Q: The target is the VWFD domain of von Willebrand factor from the dog, Canis lupus familiaris: CVCMGSSTRHIVTFDGQNFKLTGSCSYVLFQNKEQDLEVILHNGACSPGAKETCMKSIEVKHDGLSVELHSDMQMTVNGRLVSIPYVGGDMEVNVYGTIMYEVRFNHLGHIFTFTPQNNEFQLQLSPRTFASKTYGLCGICDENGANDFILRDGTVTTDWKALIQEWTVQQLGKTCQ

The starting design is a 78-residue minibinder: GLPFRAYSLRRRFRLGGYDVLLIIRIYAYYDDDDFVIKIKIYIFLKSRRGLILIYFEFRFEISDGKLRLLKFRSKIEN

Predicted structure:
Amino acid sequence: CVCMGSSTRHIVTFDGQNFKLTGSCSYVLFQNKEQDLEVILHNGACSPGAKETCMKSIEVKHDGLSVELHSDMQMTVNGRLVSIPYVGGDMEVNVYGTIMYEVRFNHLGHIFTFTPQNNEFQLQLSPRTFASKTYGLCGICDENGANDFILRDGTVTTDWKALIQEWTVQQLGKTCQ
Amino acid sequence: GLPFRAYSLRRRFRLGGYDVLLIIRIYAYYDDDDFVIKIKIYIFLKSRRGLILIYFEFRFEISDGKLRLLKFRSKIEN
Repeated sequence: CVCMGSSTRHIVTFDGQNFKLTGSCSYVLFQNKEQDLEVILHNGACSPGAKETCMKSIEVKHDGLSVELHSDMQMTVNGRLVSIPYVGGDMEVNVYGTIMYEVRFNHLGHIFTFTPQNNEFQLQLSPRTFASKTYGLCGICDENGANDFILRDGTVTTDWKALIQEWTVQQLGKTCQ
Repeated sequence: GLPFRAYSLRRRFRLGGYDVLLIIRIYAYYDDDDFVIKIKIYIFLKSRRGLILIYFEFRFEISDGKLRLLKFRSKIEN
């Protein structure tokens, strides 16, 4: 299963549904509680005052580590700047061509990439270790596109705007559009 | 509707003194009832002299059974 974000702001879910995501909030792309794994997309204005939204960072949370891949090609782990290549827990982070992050999970087998200058990400799940209960904007990896628009309580919607609202990360004292 | 797929190919090899990383990504989706195919090709060439990125992006639209190239973009970076 592969979930992708494209430069035209389309999200293609694990089972091939698509929708546009143009807001400036933070969004849960993928969550698997059994693997203690969560991926959050942090959007924002491309520059101060810009109308256009850019992907500002991808945050990968796994086994007590929060790895954040920033659009300026600097990464943090638990809020502290670290050098690339980085190895921590099951995650290995590399950069290709100064523009593309790769997070490889050595035991889980997932491969995530993020190319900020192209507003592009890819979440590739291992076919052997993914659990059927995947949640978030990327939906369920179960070869059934009809249930990819899944809400936090497990119900399915056909309304992609409701899906986006459901998986928007609430930030204390802050409102985003 | 028709199922879409996102496809990604990743290959590493050596060619002419370069370590090459080739990434090809294909997106297929509907945009306002047009079926769109987008192809992105990243070629990362690493040698002792440095790193070169060659990038291609194609956007095709299928309408009435006809394939049209709507957009082509290329970039070369050192």

How does it sit on the target?

A: It has no reliably predicted placement, so its contacts cannot be assigned. All structures and binding effects here are computed predictions, not measurements.

Q: With the start as the running best, what do the binder substitutions p.Tyr27Ala and p.Phe44Trp do?

A: This candidate scores below the start. It strips an aromatic ring from the binder's second strand and enlarges one on the third. Neither design has a dependable pose, so contacts cannot explain the drop.

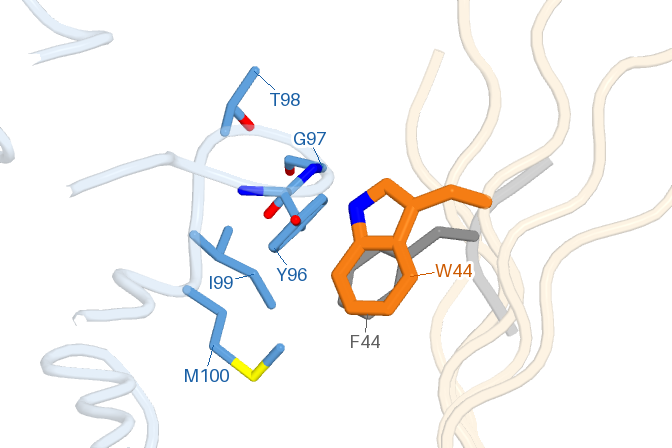
Binder p.Phe44Trp, with the old side chain in gray, the new one in orange and target residues Tyr96 through Met100 in blue. Dashes in these pictures mark polar contacts in a single prediction; some don't hold up in repeat predictions, and the text doesn't count them.

Q: What about p.Phe44Asn with p.Arg73Pro?

A: That also scores below the start, and placement remains uncertain. Asparagine gives up hydrophobic surface, while proline lacks the backbone NH used in strand pairing and may disturb the binder's fifth strand. Either could be responsible.

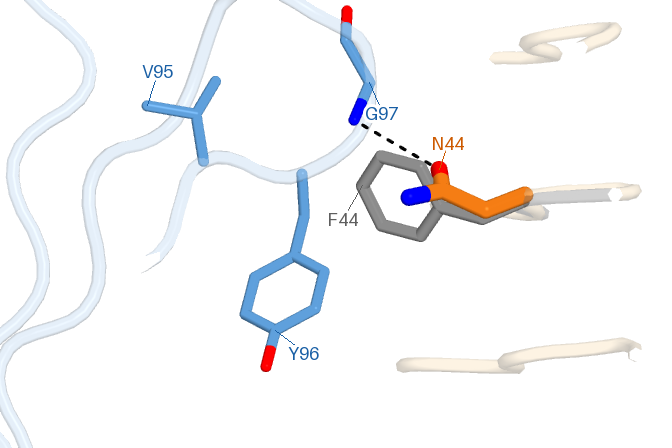
Binder p.Phe44Asn with target Val95, Tyr96 and Gly97, the old binder laid onto the new pose.

Q: And p.Leu51Thr alone?

A: It scores about level with the start, which stays the running best. A smaller, more polar side chain on the fourth strand leaves the pose unresolved.

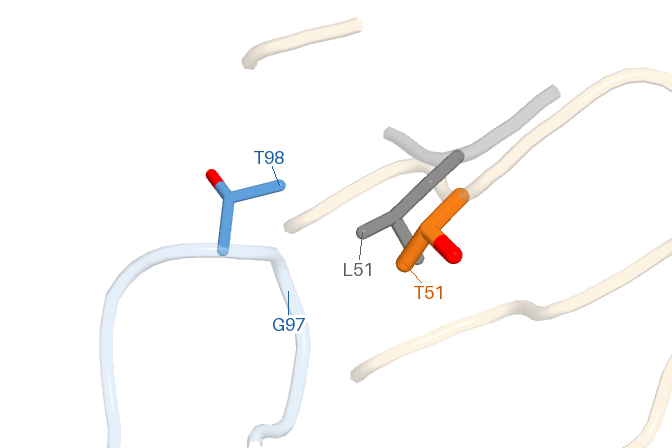
Binder p.Leu51Thr with target Gly97 and Thr98.

Q: What happens with p.Asp31Arg?

A: The candidate scores below the start. This second-strand position becomes longer and switches from negative to positive, but without a trustworthy pose no particular contact can be blamed.

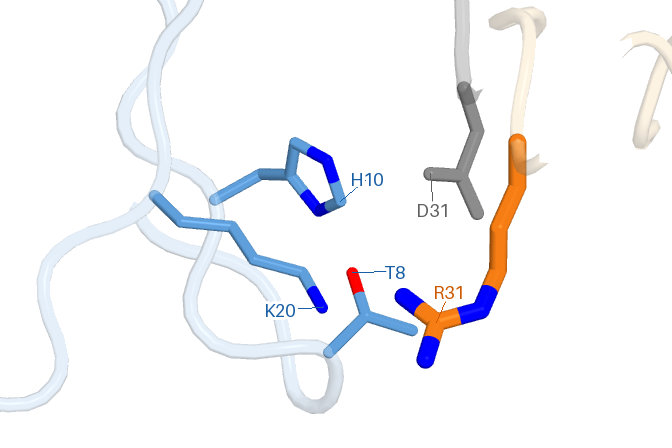
Binder p.Asp31Arg with target Thr8, His10 and Lys20.

Q: How does p.Phe4Pro fare?

A: It scores above the start and becomes the running best. The binder now has a credible pose, with Pro4, in a loop, resting against target Gly16, Gln17 and Asn18. Proline restricts backbone motion, so it may hold the loop in a shape that suits this patch.

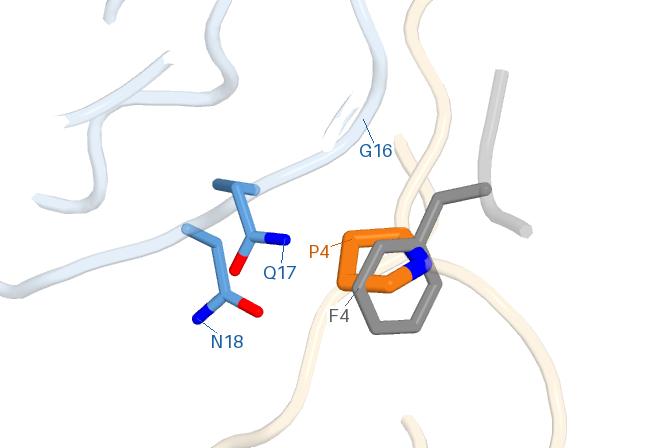
Binder p.Phe4Pro with target Gly16, Gln17 and Asn18.

Q: With Pro4 carried forward, what do p.Arg5Thr and p.Lys40Glu give?

A: They score about even with the running best and are not kept. Binder position 5 only grazes target Val12 either way. Binder Lys40 forms a salt bridge with target Glu120, whereas Glu40 puts like charges together, and binder Tyr27 loses its hydrogen bond to that glutamate. However, binder Lys38 picks up a salt bridge to it, which may compensate.

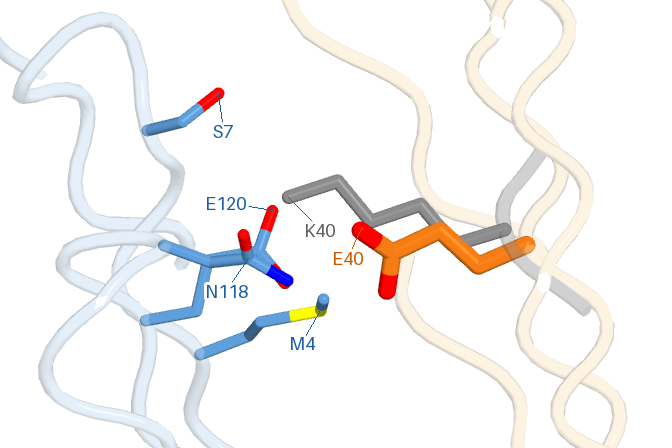
Binder p.Lys40Glu with target Met4, Ser7, Asn118 and Glu120.

Q: What about p.Ile23Val and p.Asp31Glu?

A: Together they score below the running best, and the pose shifts. Binder position 23 moves from target Met100 to Tyr96. Binder Asp31 lies against target His10 and pairs with Lys20; Glu31 trades that salt bridge for hydrogen bonds to target Ser6, Thr8 and His10.

Elsewhere, binder Arg25 gains a salt bridge to target Glu102 but loses its hydrogen bond to Thr113, and binder Pro4 and Ser8 lose contacts with target Asn18 and Gln122, respectively. Even conservative substitutions can rearrange an interface, and here the gains apparently fail to cover the losses.

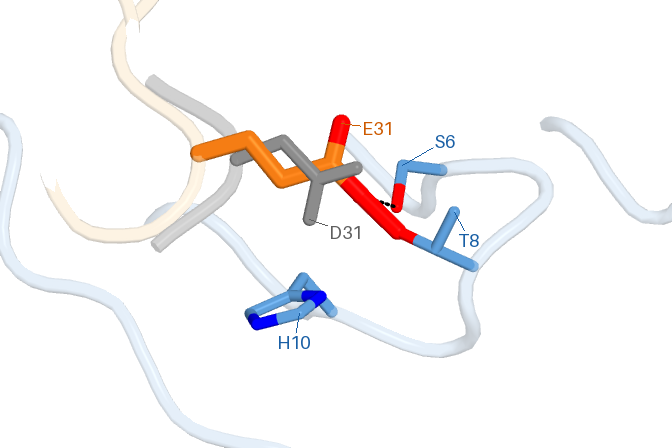
Binder p.Asp31Glu with target Ser6, Thr8 and His10, the old binder superposed on the new pose.

Q: How do p.Phe44Tyr and p.Leu53Met compare?

A: This pair scores below the running best and leaves the placement uncertain. Before the change, binder Phe44 covers target Tyr96, Gly97 and Met100, and binder Leu53 meets target Ile99. An added hydroxyl or a more flexible chain could fit this largely hydrophobic patch less well, though the effects cannot be separated.

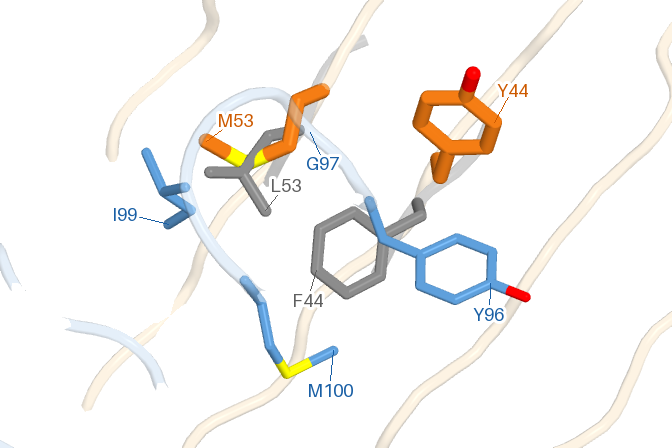
Binder p.Phe44Tyr and p.Leu53Met with target Tyr96, Gly97, Ile99 and Met100.

Q: And p.Pro4Phe together with p.Tyr27Phe?

A: The result scores below the running best, again without a reliable pose. It removes the loop proline and the hydroxyl through which binder Tyr27 bonds to target Glu120 and the Gly5 backbone. The start also has Phe4 and no settled pose, so the reversion may be explanation enough.

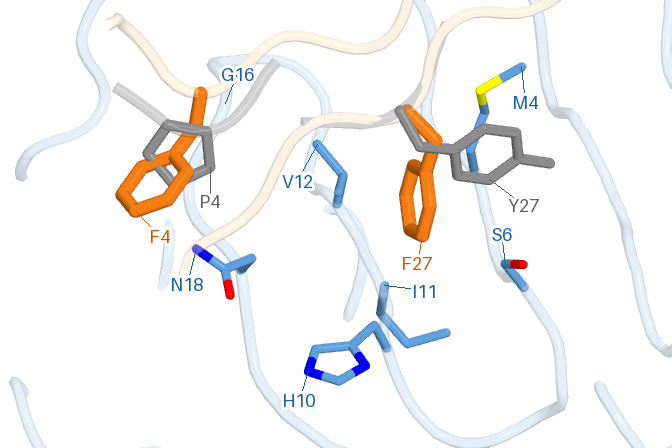
Binder p.Tyr27Phe and p.Pro4Phe with target residues including Met4, Ser6, Val12, Gly16 and Asn18.

Q: What comes of p.Arg25His and p.Tyr27Met?

A: This candidate scores far above the running best, and both substitutions are carried forward. They sit side by side on the binder's second strand. Arg25 has a salt bridge to target Glu120 and hydrogen bonds to Thr113 and Gln122. The more compact His25 instead nestles against target Met4, Glu120 and Gln122, with a hydrogen bond to Glu120.

Binder Met27 gives up tyrosine's hydrogen bonds and its contact with target Glu120, but lies along target Met4, Gly5, Ser6, His10, Ile11 and Val12. New hydrogen bonds also join binder Tyr55 to target Asn118 and, through backbone, binder Ser8 to target Gln124. A closer fit plausibly outweighs the lost polar contacts, though neither substitution can be credited alone.

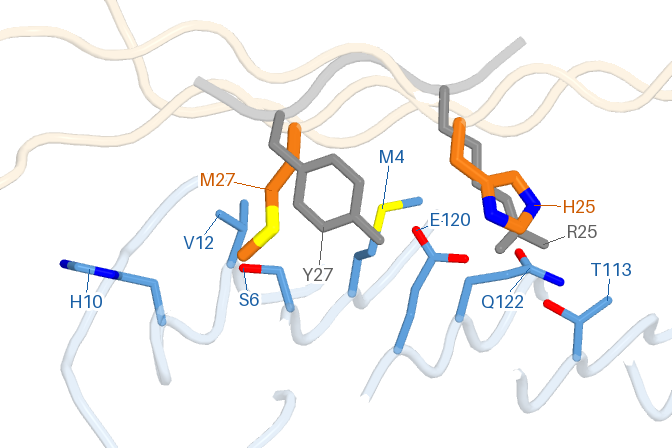
Binder p.Tyr27Met and p.Arg25His with target Met4, Ser6, His10, Val12, Thr113, Glu120 and Gln122.

Q: On that background, what about p.Tyr7Met and p.Lys38Glu?

A: They score above the running best, so both stay. Binder position 7 only brushes target Val2 and Met4 before and after. On the third strand, Lys38 scarcely reaches target Ser6 and Ser7, whereas Glu38 hydrogen-bonds to target Ser6 and Thr8, whose hydroxyl chemistry suits a carboxylate.

Binder Arg59 also gains contact with target Thr8, while binder Arg10 loses a hydrogen bond to target Tyr96 and binder Asp31 its salt bridge to target Lys20. The contacts suggest a role for Glu38, but no candidate isolates it.

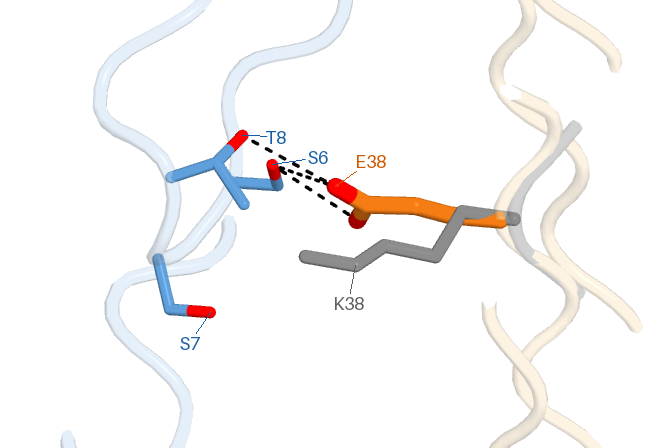
Binder p.Lys38Glu with target Ser6, Ser7 and Thr8.

Q: What does p.Tyr42Ser do?

A: It scores far below the running best. Binder Tyr42, on the third strand, presses against target Ile99, Met100 and Thr115 and hydrogen-bonds to Asn118 and Glu120. Serine retains only a faint contact with target Met100, its hydroxyl presumably too close to the backbone to reach the polar partners.

The loss spreads: binder His25 parts from target Glu120, binder Tyr55 loses its bond to target Asn118, and binder Glu57 ends up near the like-charged Glu120. Tyr42 therefore appears to support its neighbors as well.

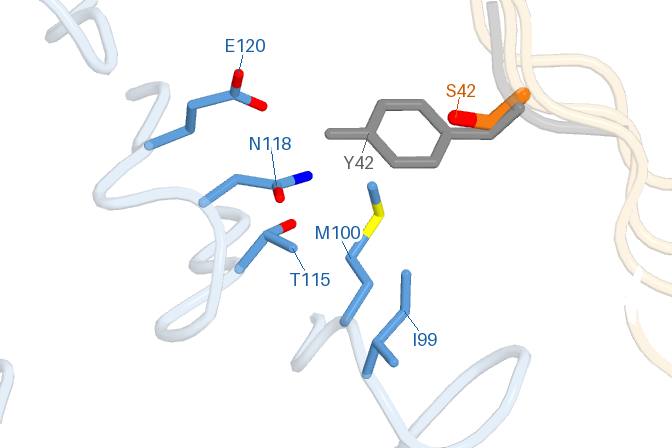
Binder p.Tyr42Ser with target Ile99, Met100, Thr115, Asn118 and Glu120.

Q: And p.Arg5Met?

A: The candidate scores on a par with the running best, which keeps Arg5. Both side chains merely skim target Val12, suggesting that this first-strand position contributes little.

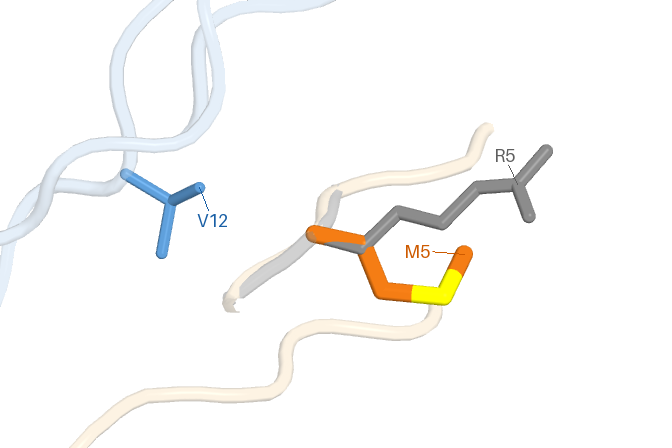
Binder p.Arg5Met with target Val12.

Q: How about p.His25Trp with p.Lys75Tyr?

A: That combination scores far below the running best. Binder Trp25 extends to target Met100 and Thr113 but lacks histidine's hydrogen bond to Glu120. Binder Tyr42 loses contact with target Thr115, although binder Arg59 gains a hydrogen bond to target Ser7. The bulky indole may crowd the site. Binder position 75 stays at the fringe, near target Gln117, but cannot be ruled out.

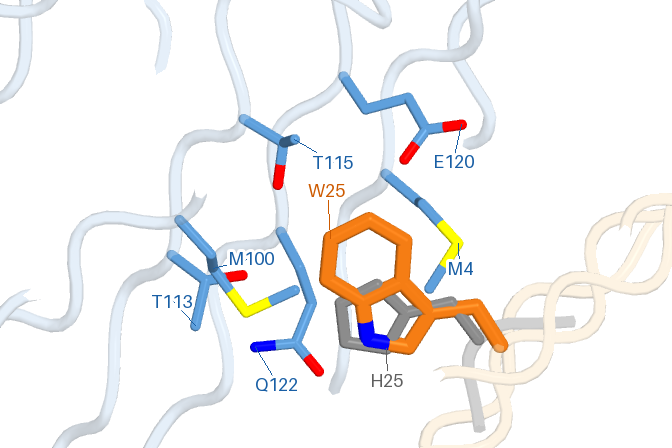
Binder p.His25Trp with target Met4, Met100, Thr113, Thr115, Glu120 and Gln122.

Q: What follows from p.Tyr29Pro and p.Phe44His?

A: They score far below the running best, and the binder can no longer be placed with confidence. Binder Tyr29 hydrogen-bonds to target Thr8 and leans on His10, Val12 and Asn18. Proline removes that side chain and may distort the second strand, while histidine puts a more polar ring where binder Phe44 meets target Tyr96 and Met100. Both could matter.

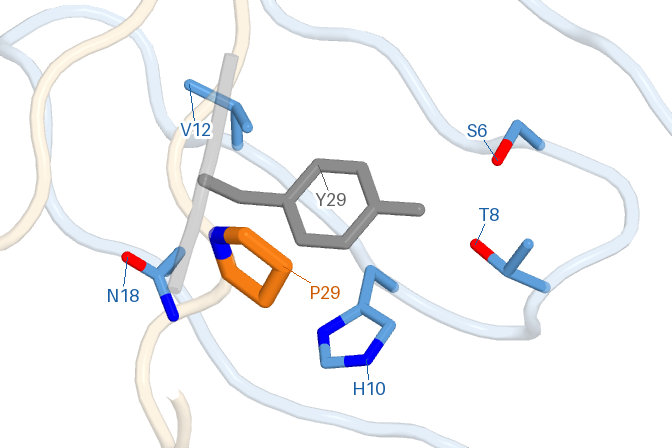
Binder p.Tyr29Pro with target Ser6, Thr8, His10, Val12 and Asn18, the variant laid onto the earlier design's pose.

Q: What about p.Met27Ile and p.Tyr55Phe?

A: This candidate scores about the same as the running best and is not adopted. Binder Ile27 still meets target Met4, Gly5, Ser6 and Val12, but not His10 or Ile11, and binder Phe55 lacks the hydrogen bond to target Asn118. Binder Tyr29 also loses target Val12, and binder Glu38 its bond to target Ser6. The contacts do not explain why these losses cost so little.

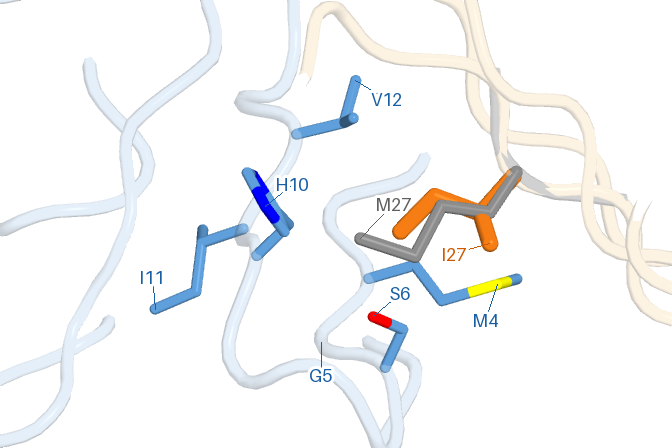
Binder p.Met27Ile with target Met4, Gly5, Ser6, His10, Ile11 and Val12.

Q: Which design is best overall?

A: The one carrying p.Phe4Pro, p.Tyr7Met, p.Arg25His, p.Tyr27Met and p.Lys38Glu scores far above the start and has a confidently predicted interface. Its sequence is: GLPPRAMSLRRRFRLGGYDVLLIIHIMAYYDDDDFVIEIKIYIFLKSRRGLILIYFEFRFEISDGKLRLLKFRSKIEN

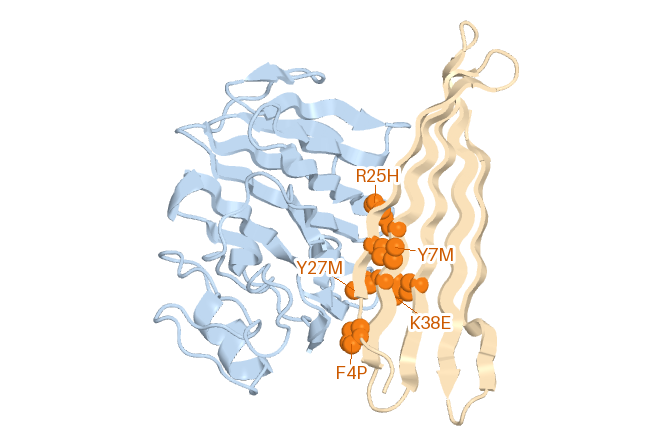
The whole final complex, with the target pale blue, the binder pale orange and side chains that differ from the start as orange spheres.

Q: What does this target want from a binder?

A: The predictions favor an interface carried mainly by the binder's second and third strands. Single substitutions give the clearest support to binder Pro4, in the loop beside target Gly16 and Asn18, and binder Tyr42, which combines hydrophobic packing with hydrogen bonds to target Asn118 and Glu120.

Paired substitutions favor a compact hydrogen-bonding residue at binder position 25, facing target Glu120, and an aliphatic one such as methionine or isoleucine at 27, over target Met4 and Val12. They also point to glutamate at binder position 38, near target Ser6 and Thr8, and to keeping binder Tyr29 and the hydrophobic Phe44 and Leu53. Binder position 5 appears tolerant.

The predictions argue against shrinking binder Tyr42 to serine, restoring Phe4 or putting arginine at 31. Less firmly, because other substitutions accompany them, they also disfavor tryptophan at 25, proline within the strands, and larger or more polar replacements for Phe44.